# Side-chain substitutions in a minibinder against CheW

The surface this binder covered on CheW, a chemotaxis protein from Pseudomonas, was largely hydrophobic. It spanned several strands, a short helix and neighbouring loops, with charged residues at its margins. All structures and binding effects described here were computed, and none was measured.

Target sequence: MQILVFQLAEAAAALPTTAIRQVLPLLRLTRFPAAPAGVAGLMNLHGAAIPVVDVTAMSGGPAARARQDTRILLVDFTLPEGDSRPLGLVVEGVAGVRRVTAR

Starting binder, 65 residues: MSDIELAFLIELLLALEKLLDLIVIVVVERDDDDSEEEAEKKAEKIIKNFKKNINEWEKIIEKQQ

Co-folded model of the target and the binder:
């Protein structure tokens, strides 16, 4: 299977590429002032306001830095009612896709 | 916080709980110095911080409701 590898504080982390709808550059985000740490804001993707999480901040680090290898991963999550909603994940140090084979 | 912002925060909270199950924290030595034990401790700290922040979000949501 294929995984996308990125940095998460002091460790590497990965998501299966099947969970990722799209890899986006770090887009401009609309912040909302009362949001707690870990909320990166909202992005406008084709007219839809999509909430974005700062995964580095959620892991205990400072807010993700706007570097060349910082990306927004567009993923879907399923609500308890069964509806699917888009979510943006800001991740640092995107290293690319790896193929993982295990027996 | 506004009702719209609160609704987004609740949606994010639900997503984060599911997301934590999906993210694989890979024990990868960035150089040859990290032992397997040190890498596991780093992963445990990351997970602990994630859960701590989720709990803080829950408290904020409860206070607004």
């Amino acid at each position: 299977m294929q995984i996308l590898v990125f940095q998460l504080a002091e460790a590497a982390a990965a998501l299966p590429t099947t969970a990722i709808r799209q890899v986006l550059p770090l887009l401009r985000l609309t912040r909302f002032p009362a949001a707690p740490a870990g909320v990166a804001g909202l992005m406008n993707l084709h007219g839809a306001a999509i909430p974005v999480v700062d995964v580095t901040a959620m892991s205990g680090g400072p807010a993700a830095r706007a570097r060349q290898d910082t990306r927004i991963l567009l993923v879907d999550f399923t609500l308890p009612e069964g509806d699917s909603r888009p979510l943006g994940l800001v991740v640092e140090g995107v290293a690319g896709v790896r193929r993982v084979t295990a027996r | 916080m506004s009702d719209i912002e609160l609704a987004f925060l609740i949606e994010l909270l639900l997503a984060l709980e599911k997301l934590l199950d999906l993210i694989v924290i890979v024990v990868v030595e960035r150089d040859d110095d990290d032992s397997e034990e040190e890498a596991e401790k780093k992963a445990e700290k990351i997970i602990k911080n994630f859960k701590k922040n989720i709990n803080e979000w829950e408290k904020i949501i409860e206070k607004q409701q």

The binder laid two helices on this surface and paired a short strand with one of CheW's. Each mutant was made from, and compared with, the template, meaning the best design so far. All substitutions were in the binder.

## Met1Lys, Glu11Ala and Phe50Leu

With Met1Lys, Glu11Ala and Phe50Leu, computed binding went down. Ala11 could not keep glutamate's salt bridge to CheW's Arg85, Leu50 lost the target's Val55 and a backbone hydrogen bond to Met58, and Lys1 left its Ala34. Any of these losses could have mattered.

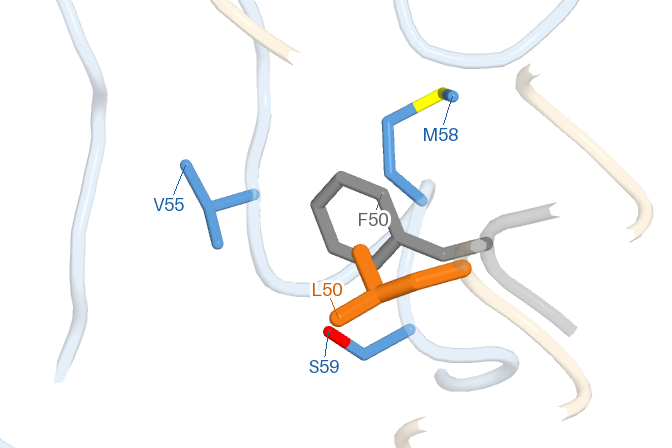
Phe50Leu beside CheW's Val55, Met58 and Ser59, with the old side chain gray, the new one orange and target residues blue. These views use one predicted model apiece and draw its polar contacts as dashes; some don't hold up in repeat predictions, and the text doesn't count them.

## Phe8Val, Val28Ser and Arg30Met

Phe8Val, Val28Ser and Arg30Met left the modelled interaction about the same. In the first helix, Val8 kept CheW's Leu42 and traded Pro51 for Phe32, staying on hydrophobic ground. Loop positions 28 and 30 had only grazed the target.

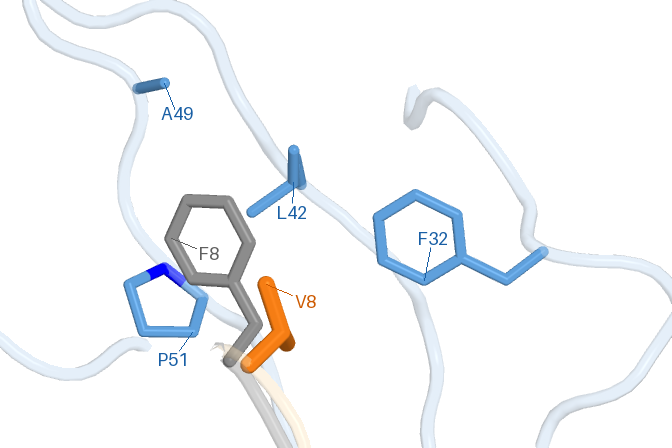
Phe8Val near CheW's Phe32, Leu42, Ala49 and Pro51.

## Phe50Ile and Trp57Leu

Computed binding held steady with Phe50Ile and Trp57Leu in the second helix. Ile50 still lay against CheW's Met58 and Ser59. Leu57 kept only the target's Pro36, giving up Gly38, Val39, Met58 and a hydrogen bond to the Ala37 backbone. Both large rings seemed dispensable.

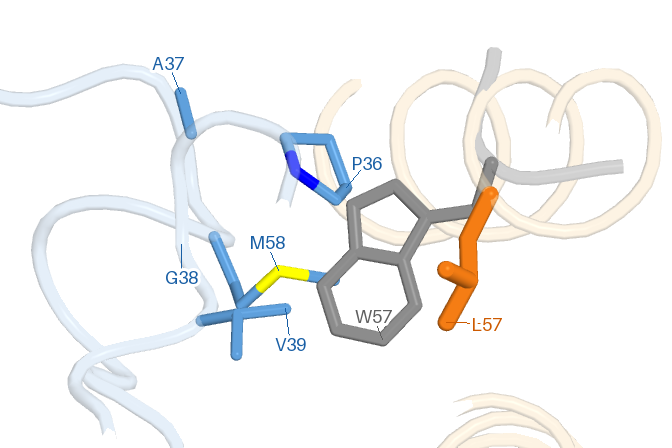
Trp57Leu beside CheW's Pro36, Val39 and Met58.

## Val28Ser, Arg30Lys and Trp57Tyr

Val28Ser, Arg30Lys and Trp57Tyr made no real difference to the modelled interaction. Tyrosine preserved most of tryptophan's packing and its hydrogen bond to CheW's Ala37, while the loop residues remained peripheral.

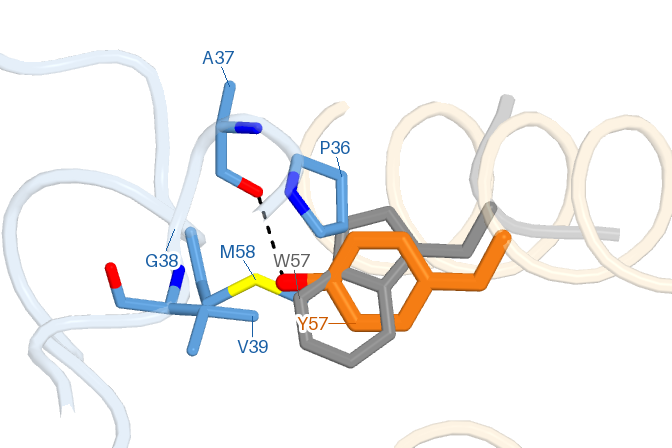
Trp57Tyr beside CheW's Pro36, Ala37, Val39 and Met58.

## Ala15Gly, Phe50Ile and Trp57Leu

The modelled interaction got stronger with Ala15Gly, Phe50Ile and Trp57Leu, and this mutant became the template. The last two had been neutral as a pair, which pointed to Gly15. Alanine had rested on CheW's Phe77, whereas glycine only brushed Phe77 and Leu87. Glycine usually costs helix stability, but losing the methyl group may have let this helix settle better.

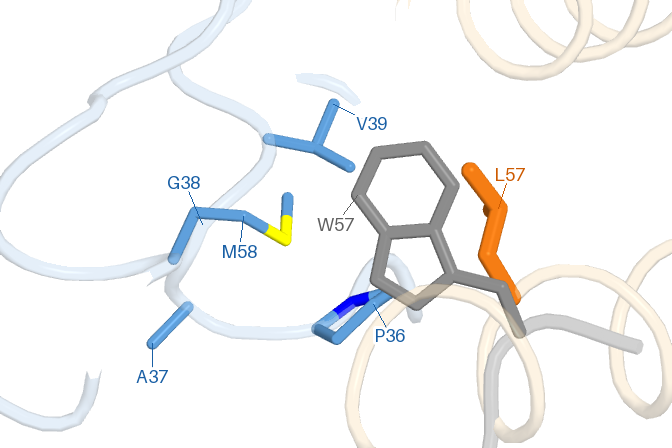
Trp57Leu near CheW's loop from Pro36 to Val39, and Met58.

## Leu16Phe, Lys45Arg and Ile47Lys

Computed binding went up with Leu16Phe, Lys45Arg and Ile47Lys, so all three were carried forward. Phe16 offered a larger hydrophobic face to leucine's former partners, CheW's Val53 and Met58. Arg45 formed a salt bridge to the target's Glu10 that lysine had not, and position 47 stayed outside the interface. The gain came despite lost hydrogen bonds between the paired strands.

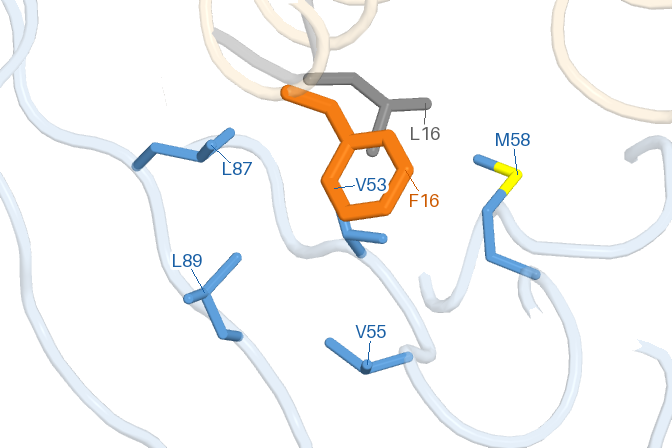
Leu16Phe among CheW's Val53, Val55, Met58, Leu87 and Leu89.

## Phe16Leu and Arg30Leu

Phe16Leu with Arg30Leu made the modelled interaction weaker. Position 30 had no lasting contact before or after, so the reversal at 16 was the likelier cause. Leucine still reached CheW's Val53 and Met58, but perhaps filled the space less completely.

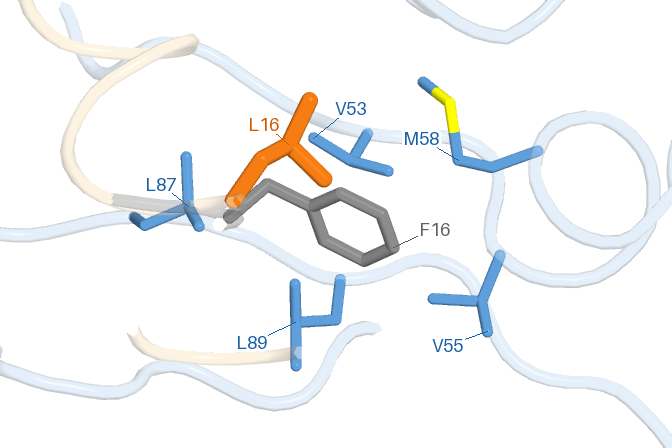
Phe16Leu beside CheW's Val53 and Met58.

## Gly15Tyr and Asn49Ser

Gly15Tyr and Asn49Ser sent computed binding sharply down. Tyr15 added packing on CheW's Phe77, Leu79, Arg85 and Leu87, and Ser49 hydrogen-bonded to the target backbone from Met58 to Gly60, where asparagine had bonded to Ser59. Yet binder residues 18, 19 and 46 each lost a contact. The bulky ring may have disturbed the fit, though it was not tested alone.

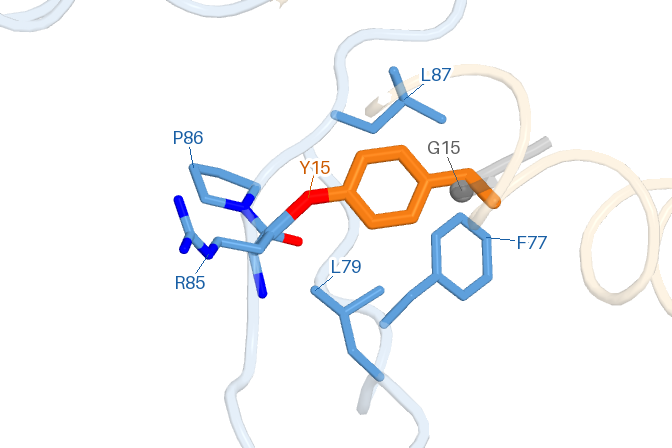
Gly15Tyr among CheW's Phe77, Leu79, Arg85 and Leu87.

## Leu19Phe, Lys42Tyr and Ile50Val

The modelled interaction became much weaker with Leu19Phe, Lys42Tyr and Ile50Val. Leucine had nestled against CheW's Leu15 and Leu89, but Phe19 merely skimmed Leu89, suggesting that the ring fitted poorly. Tyr42 added hydrogen bonds to the target's backbone at Leu8 and Glu10, and Val50 touched its Met58 and Ser59, without rescuing the mutant.

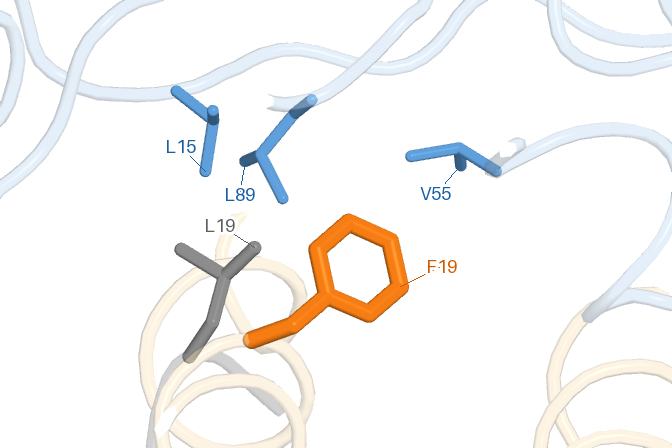
Leu19Phe near CheW's Leu15, Val55 and Leu89.

## Gly15Tyr, Asn49Leu and Leu57Val

With Gly15Tyr, Asn49Leu and Leu57Val, computed binding went far down, and the binder could not be placed reliably. New contacts were therefore unknown. Tyrosine again added bulk at 15, and leucine's side chain could not replace Asn49's hydrogen bond to CheW's Ser59.

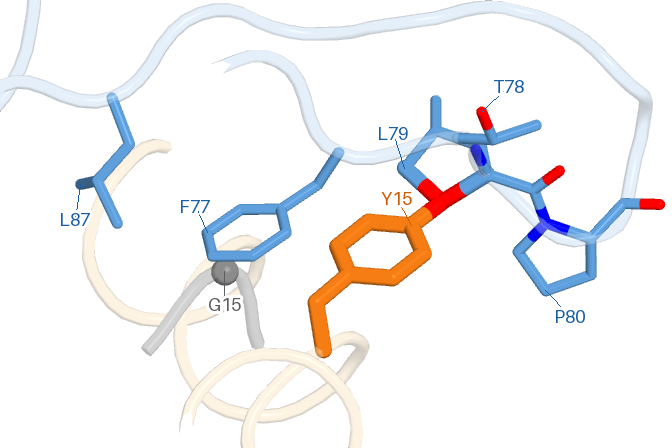
Gly15Tyr near CheW's Phe77, Leu79 and Leu87.

## Phe8Tyr, Gly15Ala and Lys42Arg

Phe8Tyr, Gly15Ala and Lys42Arg weakened the modelled interaction greatly. Tyr8 brought a hydroxyl to a hydrophobic patch and lost CheW's Ala49, while Arg42 loosened the contact with its Glu10. Ala15 pressed on the target's Phe77 and Leu87. The result fitted a preference for glycine there without isolating it.

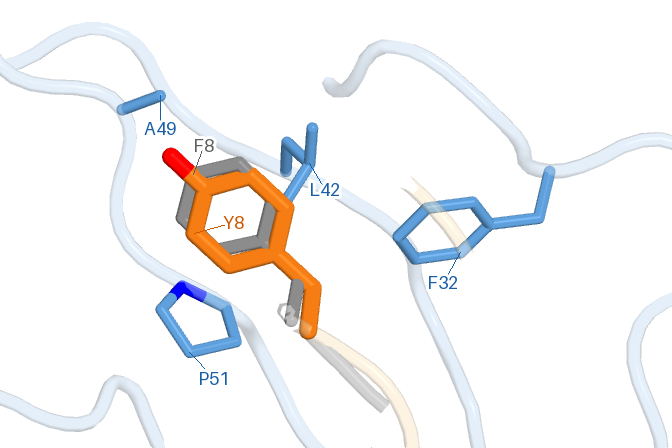
Phe8Tyr among CheW's Phe32, Leu42, Ala49 and Pro51.

## Glu5Ile, Glu11Tyr and Val26Tyr

Computed binding dropped with Glu5Ile, Glu11Tyr and Val26Tyr. Ile5 stayed on CheW's Phe32, and Tyr26 regained a backbone hydrogen bond to its Ala12. Tyr11 spread over the target's Pro51, Phe77, Arg85 and Pro86 but gave up the salt bridge to Arg85. As with Glu11Ala, losing that charge pair was a plausible cost.

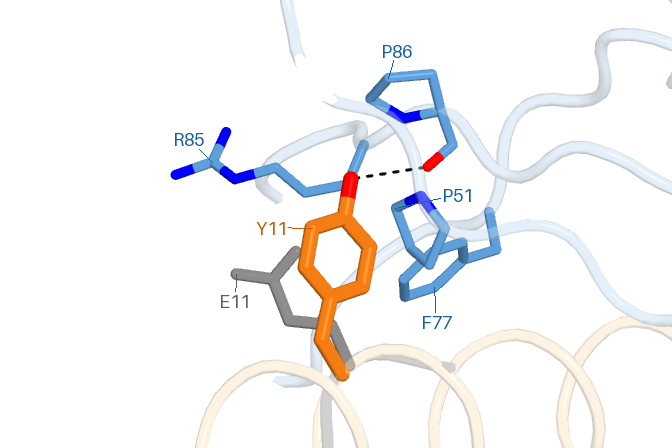
Glu11Tyr among CheW's Pro51, Phe77, Arg85 and Pro86.

## Leu19Ile and Ile46Thr

Leu19Ile and Ile46Thr strengthened the modelled interaction, giving a new template. Ile19 moved from CheW's Leu15 and Leu89 to Val75, and the smaller Thr46 eased off its Leu8, Glu10 and Ala11. Binder Val24 and Val26 recovered their backbone hydrogen bonds to the target's Ala14 and Ala12. Either substitution may have made room for the strands to pair.

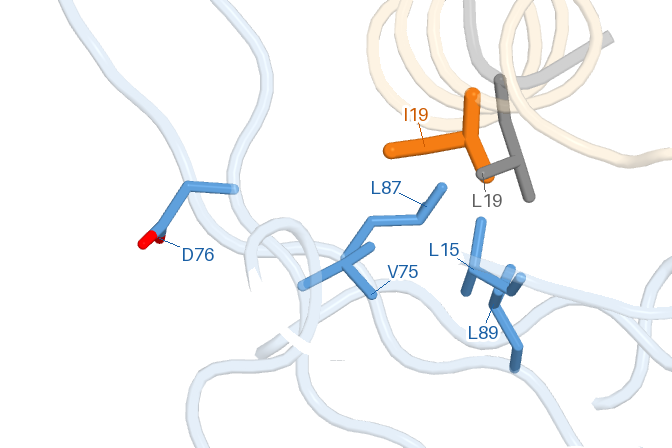
Leu19Ile near CheW's Leu15, Val75 and Leu89.

## Leu9Ile, Leu14Ile and Gly15Asp

Computed binding fell steeply with Leu9Ile, Leu14Ile and Gly15Asp. Ile9 kept CheW's Phe32 and Val39, and Ile14 lost only faint contacts. Asp15 formed a salt bridge with the target's Arg85, but probably paid for placing a charge beside Phe77 and Leu87. The binder's Arg45 also lost its salt bridge.

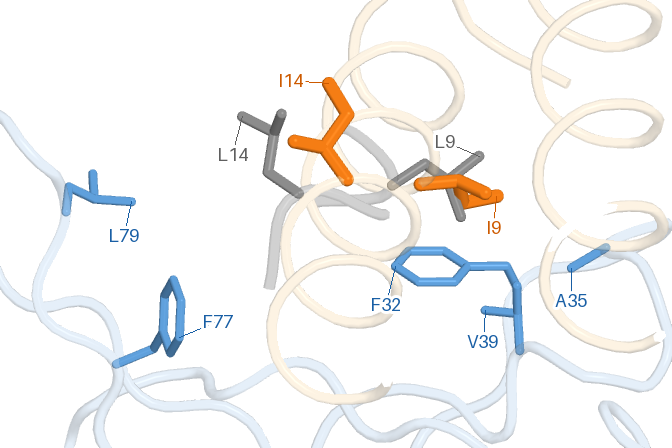
Leu9Ile and Leu14Ile with CheW's Phe32, Val39, Phe77 and Leu79.

## Phe8Val, Ile10Thr and Leu14Ile

The modelled interaction was essentially unchanged by Phe8Val, Ile10Thr and Leu14Ile. Val8 kept CheW's Phe32 and Leu42 while releasing Ala49 and Pro51, Thr10 stayed clear of the target, and Ile14 settled on its Phe77 and Leu79. Ile14's tolerance here made Asp15 a likelier culprit in the previous mutant.

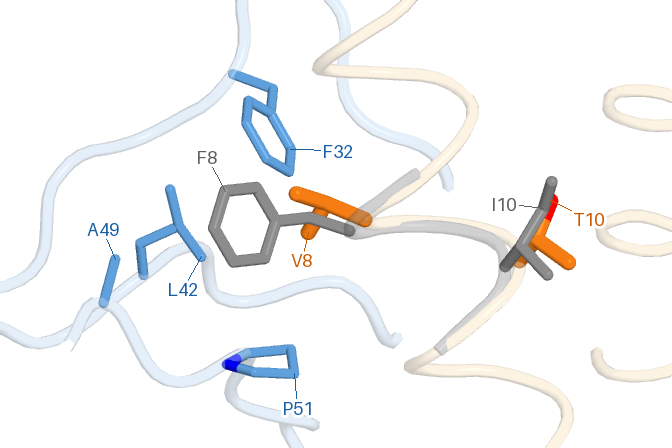
Phe8Val and Ile10Thr, with CheW's Phe32, Leu42, Ala49 and Pro51.

## Gly15Ser, Asn49Gly and Ile50Leu

Gly15Ser, Asn49Gly and Ile50Leu brought computed binding far down and left the binder's placement uncertain. Serine added a polar group at 15, while glycine removed the side chain that had met CheW's Ser59 and Gly60 and may have loosened the second helix. No dependable contacts were available to test these ideas.

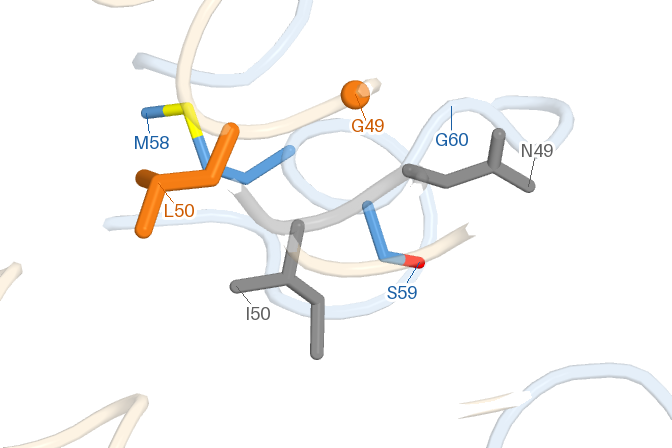
Ile50Leu and Asn49Gly near CheW's Met58, Ser59 and Gly60.

## Phe16Met, Leu22Lys and Arg45Lys

A much weaker modelled interaction followed Phe16Met, Leu22Lys and Arg45Lys. Met16 kept CheW's Val53 and Met58, Lys45 kept the salt bridge to its Glu10, and position 22 still only brushed the target. The contacts did little to explain so large a drop, though losing the ring at 16 had accompanied a decline before.

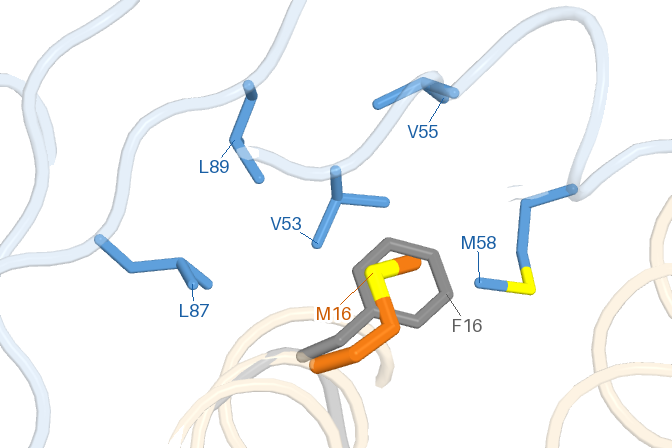
Phe16Met among CheW's Val53, Val55, Met58 and Leu89.

## Glu5Asp and Arg45Phe

Glu5Asp and Arg45Phe lowered computed binding substantially. The shorter Asp5 no longer reached CheW's Phe32, and the binder's Leu9 lost that contact too. Uncharged Phe45 could not pair with the target's Glu10. Both sites disengaged, so their shares of the loss were unclear.

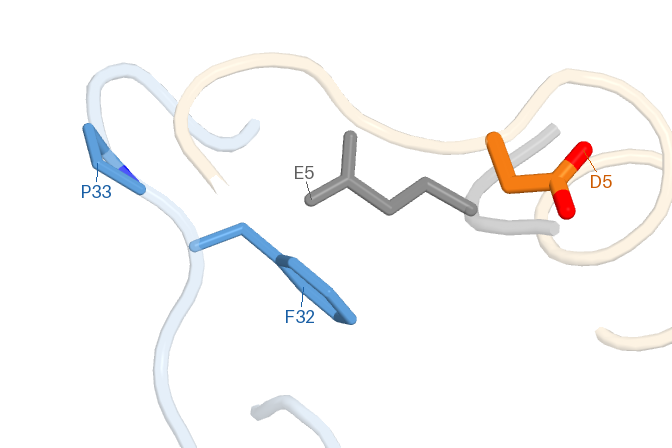
Glu5Asp near CheW's Phe32 and Pro33.

## Phe8Pro, Thr46Val and Asn49Trp

With Phe8Pro, Thr46Val and Asn49Trp, the modelled interaction got far weaker, and no trustworthy arrangement emerged. Proline probably distorted the first helix, and tryptophan may have been too large for asparagine's place against CheW's Ser59 and Gly60.

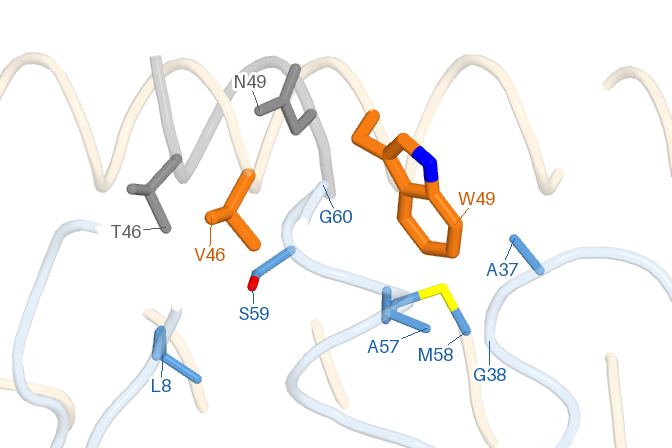
Asn49Trp and Thr46Val, laid onto the template's pose, near CheW's Leu8, Met58, Ser59 and Gly60.

## What CheW wants from a binder

The best design carried Ala15Gly, Leu16Phe, Leu19Ile, Lys45Arg, Ile46Thr, Ile47Lys, Phe50Ile and Trp57Leu. Its interface was confidently modelled, and its computed binding was far stronger than that of the starting binder.

Final binder: MSDIELAFLIELLLGFEKILDLIVIVVVERDDDDSEEEAEKKAERTKKNIKKNINELEKIIEKQQ

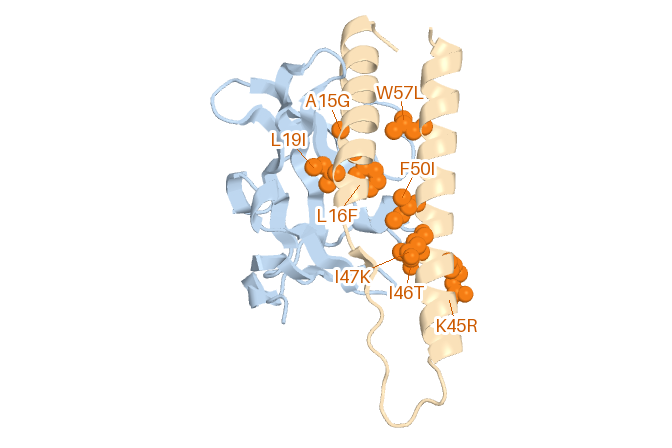
The final complex, with CheW pale blue, the binder pale orange and side chains that differ from the start as orange spheres.

The predictions favored a hydrophobic face on the binder's first helix, formed by positions 8, 9, 12, 16 and 19. Phenylalanine suited position 16, against CheW's Val53 and Met58, and isoleucine suited 19, against its Val75. Position 8 accepted phenylalanine or valine. At 15, opposite the target's Phe77 and Leu87, they favored glycine.

Around this core, they favored binder Glu11 and Arg45 paired with CheW's Arg85 and Glu10, Asn49 bonded to the target backbone, and Val24 and Val26 paired with its strand, alongside a small Thr46. Medium-sized hydrophobic residues sufficed at 50 and 57.

The predictions argued against bulk or polarity at 15, a ring at 19, proline in the first helix, replacing Asn49 and removing either charge pair. Most of these were tested alongside other substitutions, so they remained inferences.